Mutational analysis of a minibinder against a DinB-like protein

The starting design was a 71-residue minibinder of three helices, modeled against a DinB-like domain-containing protein from Sphingobacteriaceae.

Target sequence: MKLSEAFQQATDEFITLIETLDEDELNMKPEYGRWSPGQISDHIHKSYASAETMIGHTESTNRAPEEKVSSIRNVFTDFTIQMQSPKAILPSEQHLDKSRLLMNLQNRVAQIMEIINTRDLSETCLDFVIPEYGAFTRLEWAWFNTYHTQRHLHQLKDVIHDITKKR

Starting binder sequence: MSLKEQLQEKLSRLKELLKENHGVEDFHGSEAAQRFGFFFIVAYYEKKGELTEEEKKLIEEIYELYKKLEQ

Folding the sequences together gives this model.
Amino acid sequence: MKLSEAFQQATDEFITLIETLDEDELNMKPEYGRWSPGQISDHIHKSYASAETMIGHTESTNRAPEEKVSSIRNVFTDFTIQMQSPKAILPSEQHLDKSRLLMNLQNRVAQIMEIINTRDLSETCLDFVIPEYGAFTRLEWAWFNTYHTQRHLHQLKDVIHDITKKR
Amino acid sequence: MSLKEQLQEKLSRLKELLKENHGVEDFHGSEAAQRFGFFFIVAYYEKKGELTEEEKKLIEEIYELYKKLEQ
Repeated sequence: MKLSEAFQQATDEFITLIETLDEDELNMKPEYGRWSPGQISDHIHKSYASAETMIGHTESTNRAPEEKVSSIRNVFTDFTIQMQSPKAILPSEQHLDKSRLLMNLQNRVAQIMEIINTRDLSETCLDFVIPEYGAFTRLEWAWFNTYHTQRHLHQLKDVIHDITKKR
Repeated sequence: MSLKEQLQEKLSRLKELLKENHGVEDFHGSEAAQRFGFFFIVAYYEKKGELTEEEKKLIEEIYELYKKLEQ
């Protein structure tokens, strides 16, 4: 599947699921220690700040631009196990406003889609480098955002299922 | 000192420790991009079990400041 299609499909499905929830459901935790749908959405929105790295300082790339994509996928497998910790990447603990959350998500999704469609994806991004993995190209950051969204889409579906059963 | 000034001071100190202890290069950009970098780096080293006690304490302080700023 092409990158642009994968990102669009994941984000469209994510946003559609959030749109189907009322504000009480959006803020409902399925149980103590698990995130609400709103918290999952807030976490994803915060992670899309990586778009600023994608449009930041770059240099030419001396390797295949997609070289680290498989490692990025594997990072999300490992990261998901550890990110169930409350300290890992923290969403807001406040009541989340549905309209604002959707607007913020849609703005970041549009920003990342514009980068995918208009920028040289082969360039190496310099403003944030993950230790031991090295700097990512714009292409690799775009796949990072895609795989991260897909993983949390799976989590969102599980949470919606659980809160719907509780009513 | 404002909450934002306290946050920036503590973020600067944490970046120094991460560079000294782990060779982590700085992370740049807007407040949102630095927040993303902070959370990612913390998750990465927490998973590895490589955070020092000084780093852990400072990370908790930064976390509390982010929470207060969202209120």

The binder lay with helix 2 against the target, presenting F36, F40 and I41 to a largely nonpolar surface around target F128. The preceding loop ran alongside target D127 and reached target E52, while helix 3 met target K46, K87 and L90. All structures and effects on binding described here were computed, and none was tested by experiment. At each step, a set of binder mutations was applied to the incumbent, the best design up to that point, and compared with it.

1. F39Y+F40M+Y45P altered helix 2, where F39 touched target I89 and L90, F40 lay against target F128, I130 and F144, and Y45 met target P131. Predicted binding was far weaker, and no reliable pose emerged. Proline lacks the backbone NH that a helix needs, so Y45P was a plausible cause, as was losing the ring at position 40.

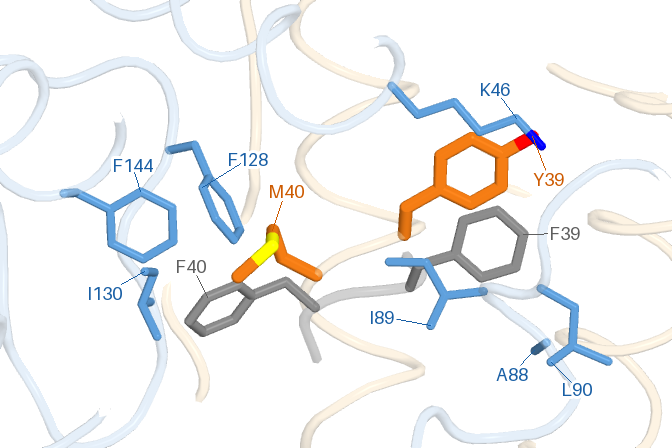
Binder F40M and F39Y near target I89, L90, F128 and F144, with old side chains in gray, new ones in orange and target residues in blue. The close-ups each come from a single predicted structure, whose polar contacts are dashed; the text counts only contacts that most of the models share.

2. In E25L+A32V+F40K, E25 had grazed target V129, A32 had grazed target A49, E52 and R108, and F40 had sat among nonpolar side chains. By the model, the variant was much less likely to bind, and its placement was uncertain. Burying lysine's charge beside target F128 and F144 was probably costly.

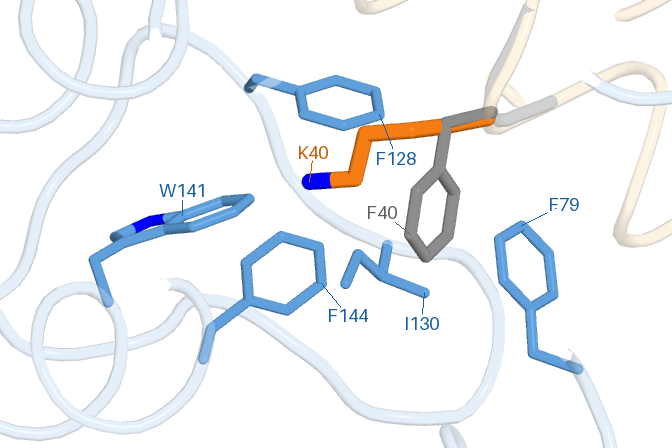
Binder F40K, overlaid on the incumbent's pose, with target F128, I130 and F144.

3. F27Y+F39L+A43L+Y63H replaced residues touching target F128 (F27), I89 and L90 (F39), A88 (A43, lightly) and L90 (Y63). The result was far inferior by the score and could not be docked with confidence. Reduced side chains at 39 and 63 may have covered target L90 less well.

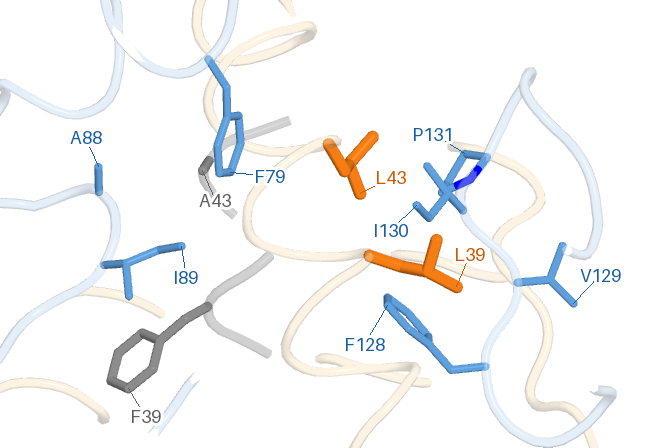
Binder F39L and A43L, overlaid on the incumbent's pose, near target F79, A88 and I89.

4. The next step was V24I+G37A+F39Y+Y63E. V24 had rested on target P131, G37 had scarcely reached target F128, F39 had touched target I89 and L90, and Y63 had also met L90. Predicted binding was far stronger, and this variant became the incumbent. I24 kept the proline contact, A37 pressed against target F128, and Y39 added target A88. E63 formed a salt bridge with target K87 as binder E60 lost its own, and binder E70 now lay near the like-charged target D42. Alanine plausibly filled a small gap and steadied the helix, although no mutation could be credited alone. Retaining F39Y also suggested that it had not, by itself, caused the loss in step 1.

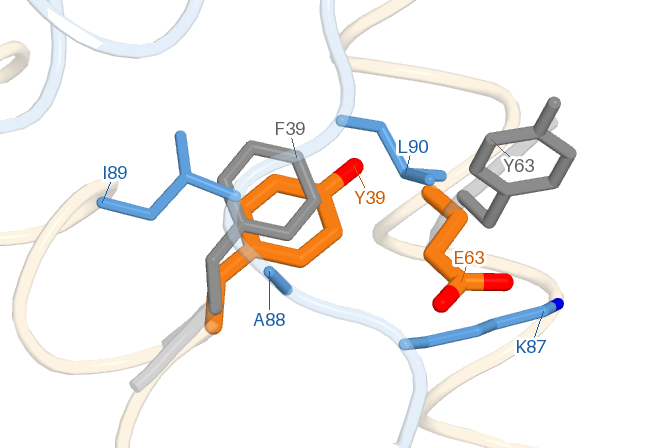
Binder F39Y and Y63E beside target K87, A88, I89 and L90.

5. A32P+R35E+L69M changed A32, at the margin of the interface, R35, which lay against target K46 despite their like charges, and L69, which had no lasting contact. The model rated this variant far less likely to bind. The binder adopted another pose, with P32 on target I89, E35 on target A88 and I89, and M69 on target L90. The charge reversal thus yielded no salt bridge to target K46, and proline may have distorted helix 2.

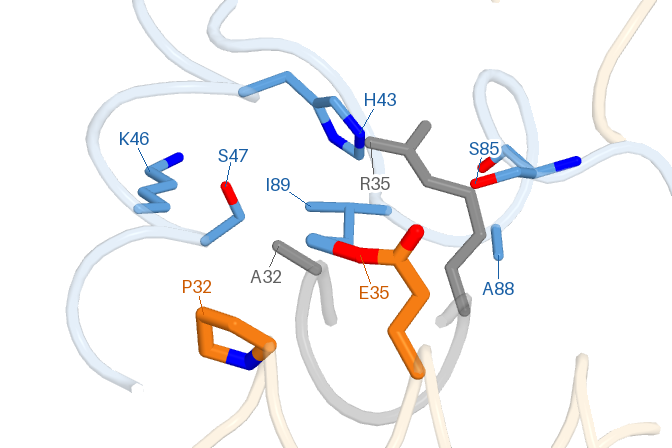
Binder R35E and A32P, with the incumbent superimposed, near target K46, A88 and I89.

6. Before A32S+A33M+Y44M+E63W, A32 was peripheral, A33 touched target E52, Y44 contacted target P131 and hydrogen-bonded to target E132, and E63 paired with target K87. The variant was inferior by the score. S32 remained peripheral, M33 extended to target T53 and F128, M44 lay on target I130 and P131, and W63 covered target K87, A88 and L90. Binder F36 and Y39 lost touch with target I89 and L90, respectively. The added nonpolar contact apparently failed to repay these losses and the two broken polar interactions.

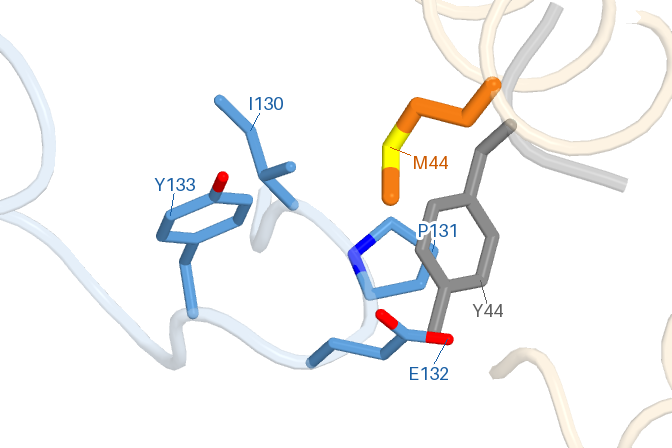
Binder Y44M with target I130, P131 and E132.

7. A37S+E46R+E63R+E70M involved A37, on target F128, and three glutamates: E46 brushed target K87, E63 paired with it, and E70 paired with target K46 while touching target S92. Predicted binding fell sharply, leaving no dependable pose. Acidic partners for both target lysines had been removed, and the new arginines may have repelled K87.

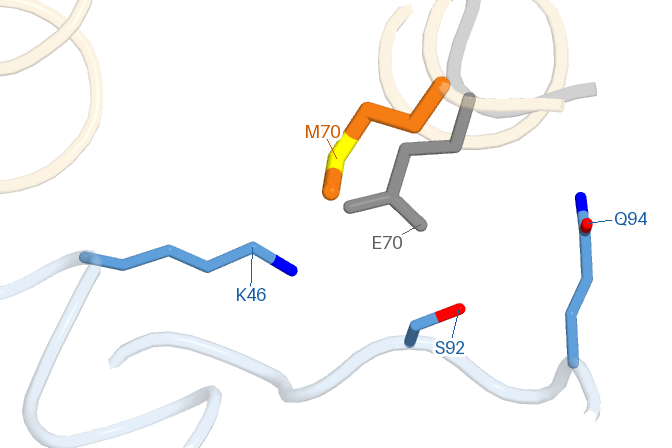
Binder E70M, overlaid on the incumbent's pose, with target K46, S92 and Q94.

8. F36M+Y44F+E70Q acted on F36, nestled among target S47, S50, I89, F128, W141 and F144, and on the partners of target E132 (Y44) and K46 (E70). By the score it was greatly inferior, and the model found no convincing arrangement. Each mutation looked conservative, but together they removed a pocket-filling ring, a hydrogen-bonding hydroxyl and a charge, any of which could have mattered.

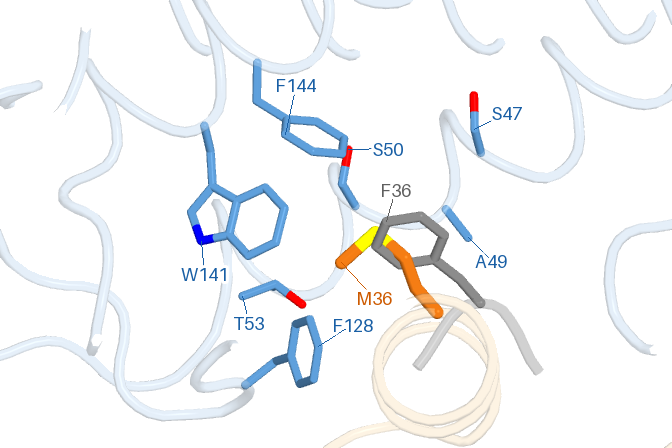
Binder F36M among target S47, S50, F128, W141 and F144.

9. In S30M+Y39K+K48E+E70D, S30 had hydrogen-bonded to target E52, Y39 had covered target A88, I89 and L90, K48 had skimmed target E132, and E70 had paired with target K46. Binding became far less likely, by the model, and the pose was unresolved. Methionine could not replace the serine hydroxyl, and lysine probably suited the nonpolar patch poorly.

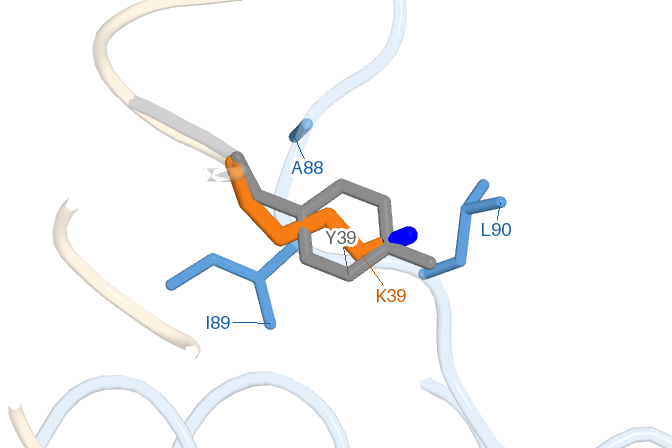
Binder Y39K, overlaid on the incumbent's pose, beside target A88, I89 and L90.

10. A33R+F40V+A43Y enlarged two alanines, A33 on target E52 and A43 just reaching target K87, and shortened F40, on target F128, I130 and F144. The combination had much weaker predicted binding and no well-defined pose. Valine may have left a cavity, outweighing any attraction between arginine and target E52.

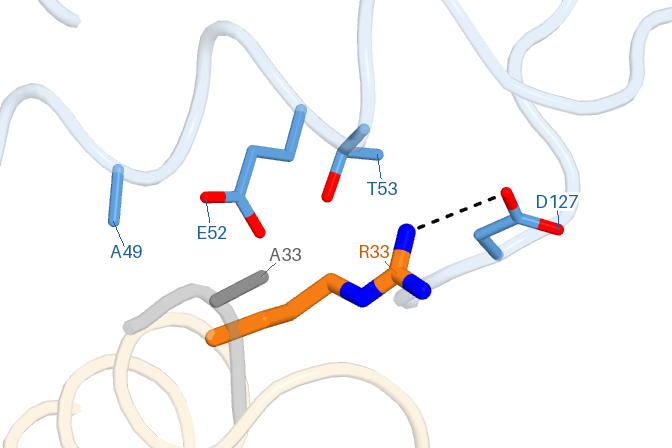
Binder A33R near target A49, E52, T53 and D127.

11. F27V+F36W+Y39W+E70K changed F27, now only grazing target D127 and F128, F36 in its pocket, Y39 on the target's A88–L90 loop, and E70 opposite target K46. The score placed it far below the incumbent. In a different pose, V27 met target M83, W36 lay among residues including target I72, V75 and F136, W39 hydrogen-bonded to target E132, and K70 grazed that glutamate. The tryptophans may have been too large for the original sites, and K70 would have faced another lysine there.

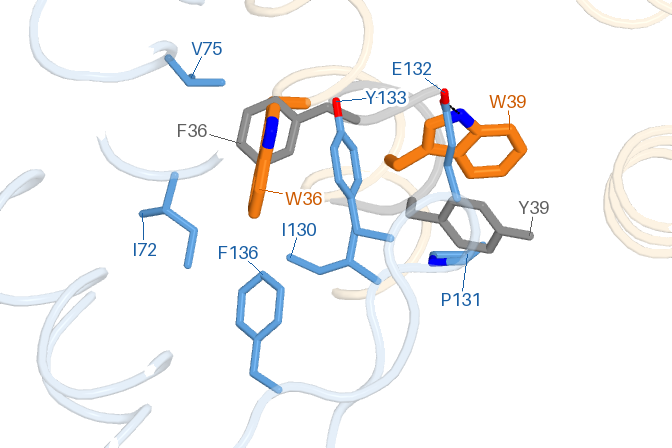
Binder F36W and Y39W, with the incumbent superimposed, near target V75, P131, E132 and F136.

12. I24Q+H28G+Y44R+Y45W replaced I24, Y44 and Y45, all touching target P131, together with H28, whose backbone hydrogen-bonded to that of target D127. The model judged binding far less likely and gave no trustworthy pose. Glycine may have loosened the binder loop while glutamine reduced the nonpolar cover over the proline. Arginine could in principle have paired with target E132, but its own effect was not separable.

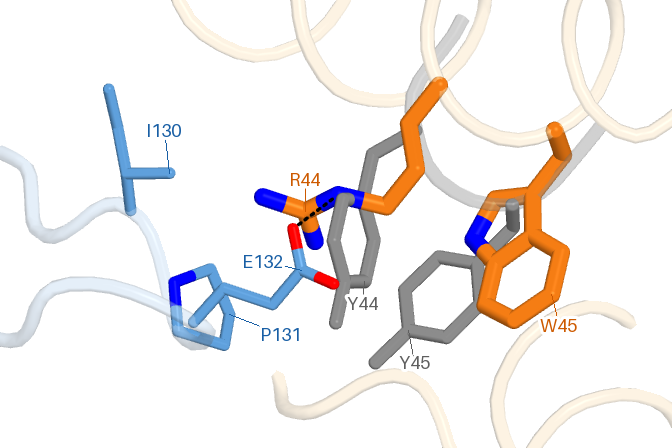
Binder Y44R and Y45W with target I130, P131 and E132.

13. R35E+F36Y+A43F+K47Y altered R35 on target K46, F36 in the pocket, A43 near target K87, and K47, which made no sustained contact. Predicted binding was much weaker, with the binder's position left in doubt. A tyrosine hydroxyl might have been hard to accommodate beside target W141 and F144.

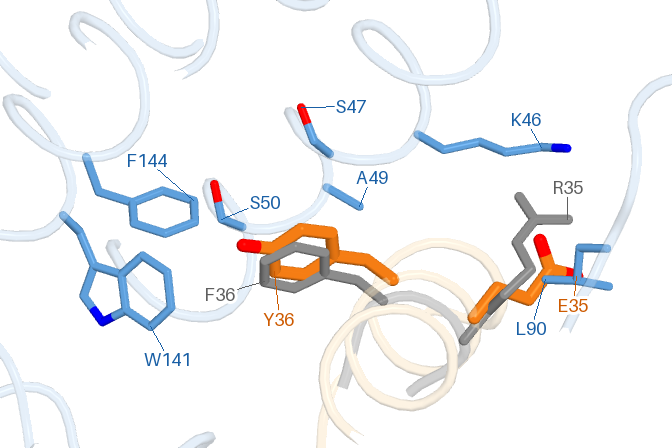
Binder F36Y and R35E near target K46, S50, W141 and F144.

14. With A33K+R35Y+A43E, the residues replaced had faced target E52, K46 and, loosely, K87, in that order. This variant proved far inferior by the score and had no credible pose. The charges looked complementary, so the contacts offered no clear explanation, though both alanine sites may have been short of room.

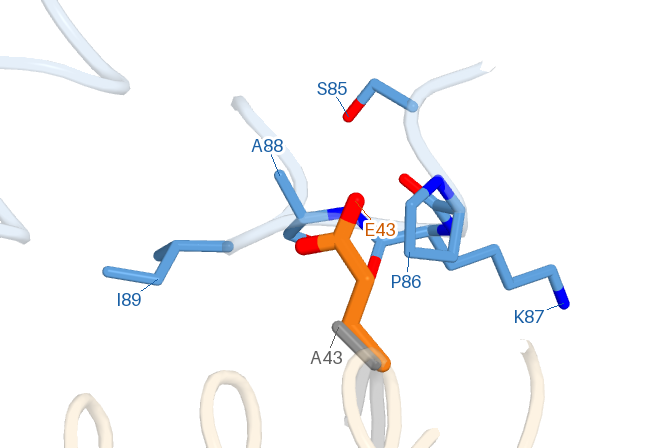
Binder A43E, overlaid on the incumbent's pose, near target P86, K87 and A88.

15. E46S+K47A+E70S shortened E46, which brushed target K87, K47, which had no stable partner, and E70, which paired with target K46. The variant was less likely to bind, by the model. S46 and A47 only grazed target Q84, and S70 left the interface. Binder R35, F36 and Y39 also lost contact with target K46, I89 and A88, respectively. Removing the salt bridge may have loosened this side of the complex.

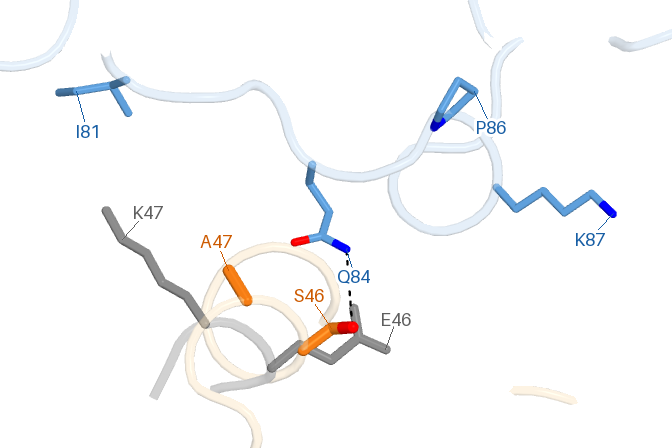
Binder K47A and E46S near target Q84, P86 and K87.

16. A32E+Y39H+K48Y+E70R combined mutations at two marginal residues, A32 near target E52 and K48 near target E132, with replacement of Y39 on target I89 and E70 at target K46. Predicted binding weakened greatly. The binder was repositioned: E32 skimmed target S71, N74 and Y133, H39 met target E132 and Y133, Y48 lay on target F128, and R70 paired with target E132. Like charges opposite target E52 and K46 may have disfavored the original pose.

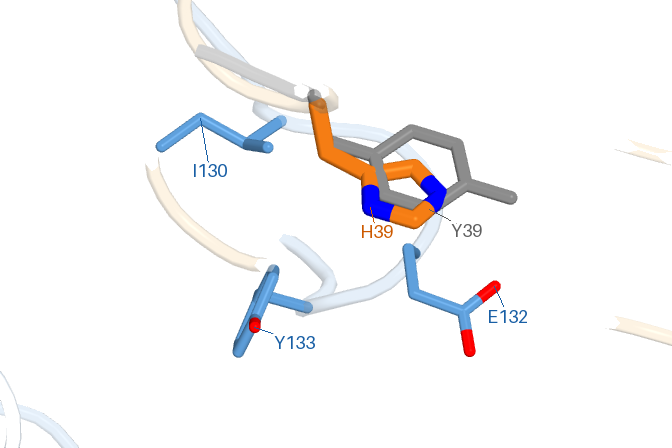
Binder Y39H, with the incumbent superimposed, beside target I130, E132 and Y133.

17. A32G+F36L+A37L+A43S changed two lightly engaged alanines, A32 and A43, as well as F36 and A37, which both touched target F128. It was markedly inferior by the score, and no pose was well supported. Leucine may have underfilled the pocket at 36 while crowding target F128 at 37.

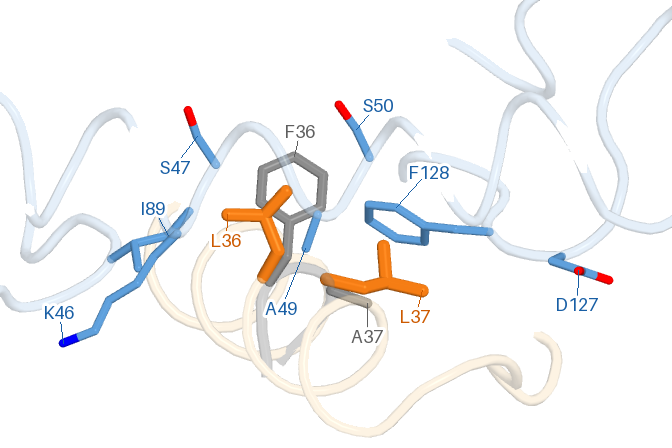
Binder F36L and A37L, overlaid on the incumbent's pose, near target S47, S50 and F128.

18. In Q8E+Y44K+K47G, neither Q8 nor K47 had held a target contact, whereas Y44 had touched target P131 and hydrogen-bonded to target E132. The variant was more likely to bind, by the model, and became the incumbent. E8 and G47 stayed clear of the target, while K44 formed a salt bridge with target E132 and lay against target F79. Binder F40 gained target V75 and F79, although Y39 lost target L90. Lysine plausibly suited this site by pairing its charged tip with the glutamate and laying its aliphatic stem on the ring, but the mutation was never tested alone.

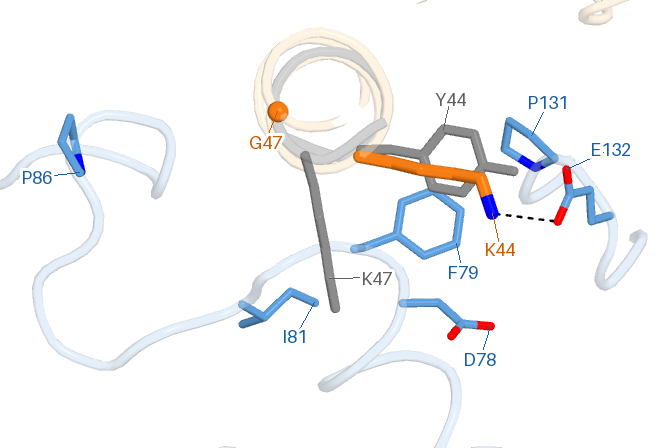
Binder Y44K and K47G near target F79, P131 and E132.

19. A32S+F36M+K44N+Y45H replaced the peripheral A32, F36 in the pocket, K44 at target F79 and E132, and Y45 on target P131. Predicted binding was far weaker, and the model could not place the binder reliably. Asparagine could not maintain the salt bridge, and methionine again removed the ring from the pocket, so both were likely contributors.

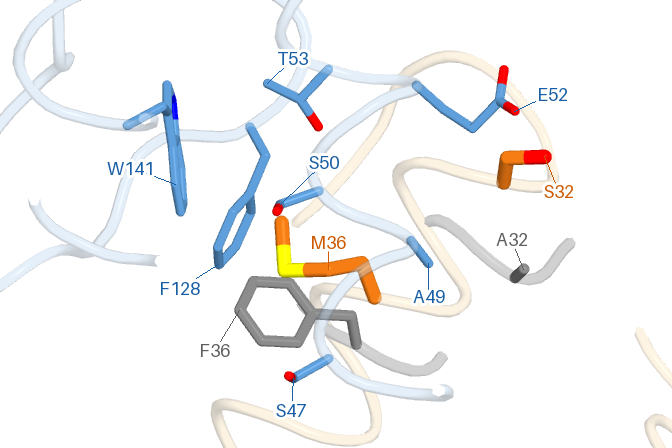
Binder F36M and A32S near target S50, E52, F128 and W141.

The best design overall came from step 18 and carried Q8E+V24I+G37A+F39Y+Y44K+K47G+Y63E. It was far superior to the starting design by the score, and its interface was predicted with confidence.

Final binder sequence: MSLKEQLEEKLSRLKELLKENHGIEDFHGSEAAQRFAFYFIVAKYEGKGELTEEEKKLIEEIEELYKKLEQ

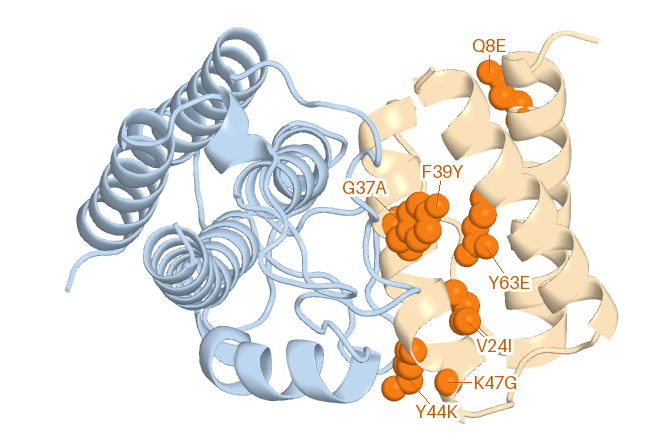
The final complex, with the target in pale blue, the binder in pale orange and side chains that differ from the start as orange spheres.

For this target, the predictions favored a nonpolar center on binder helix 2: F36 among target S47, S50, F128, W141 and F144, and F40 against target V75, F79, F128, I130 and F144. Every variant replacing either phenylalanine was far inferior by the score, though always with other mutations present. Around them, the model preferred a small alanine at 37 against target F128, tyrosine at 39 on target A88 and I89, and I24, I41 and Y45 over target P131.

At the rim, the favored design used polar partners: the backbone of H28 for target D127, the S30 hydroxyl for target E52, K44 for target E132, and E70 for target K46 despite the nearby target D42. Glutamate was also retained at 63, although its salt bridge to target K87 was not among the final design's main contacts. With the same caution about combined mutations, the predictions argued against proline in helix 2, larger residues at the binder's alanines 33, 37 and 43, lysine at 39 or 40, and replacing E70.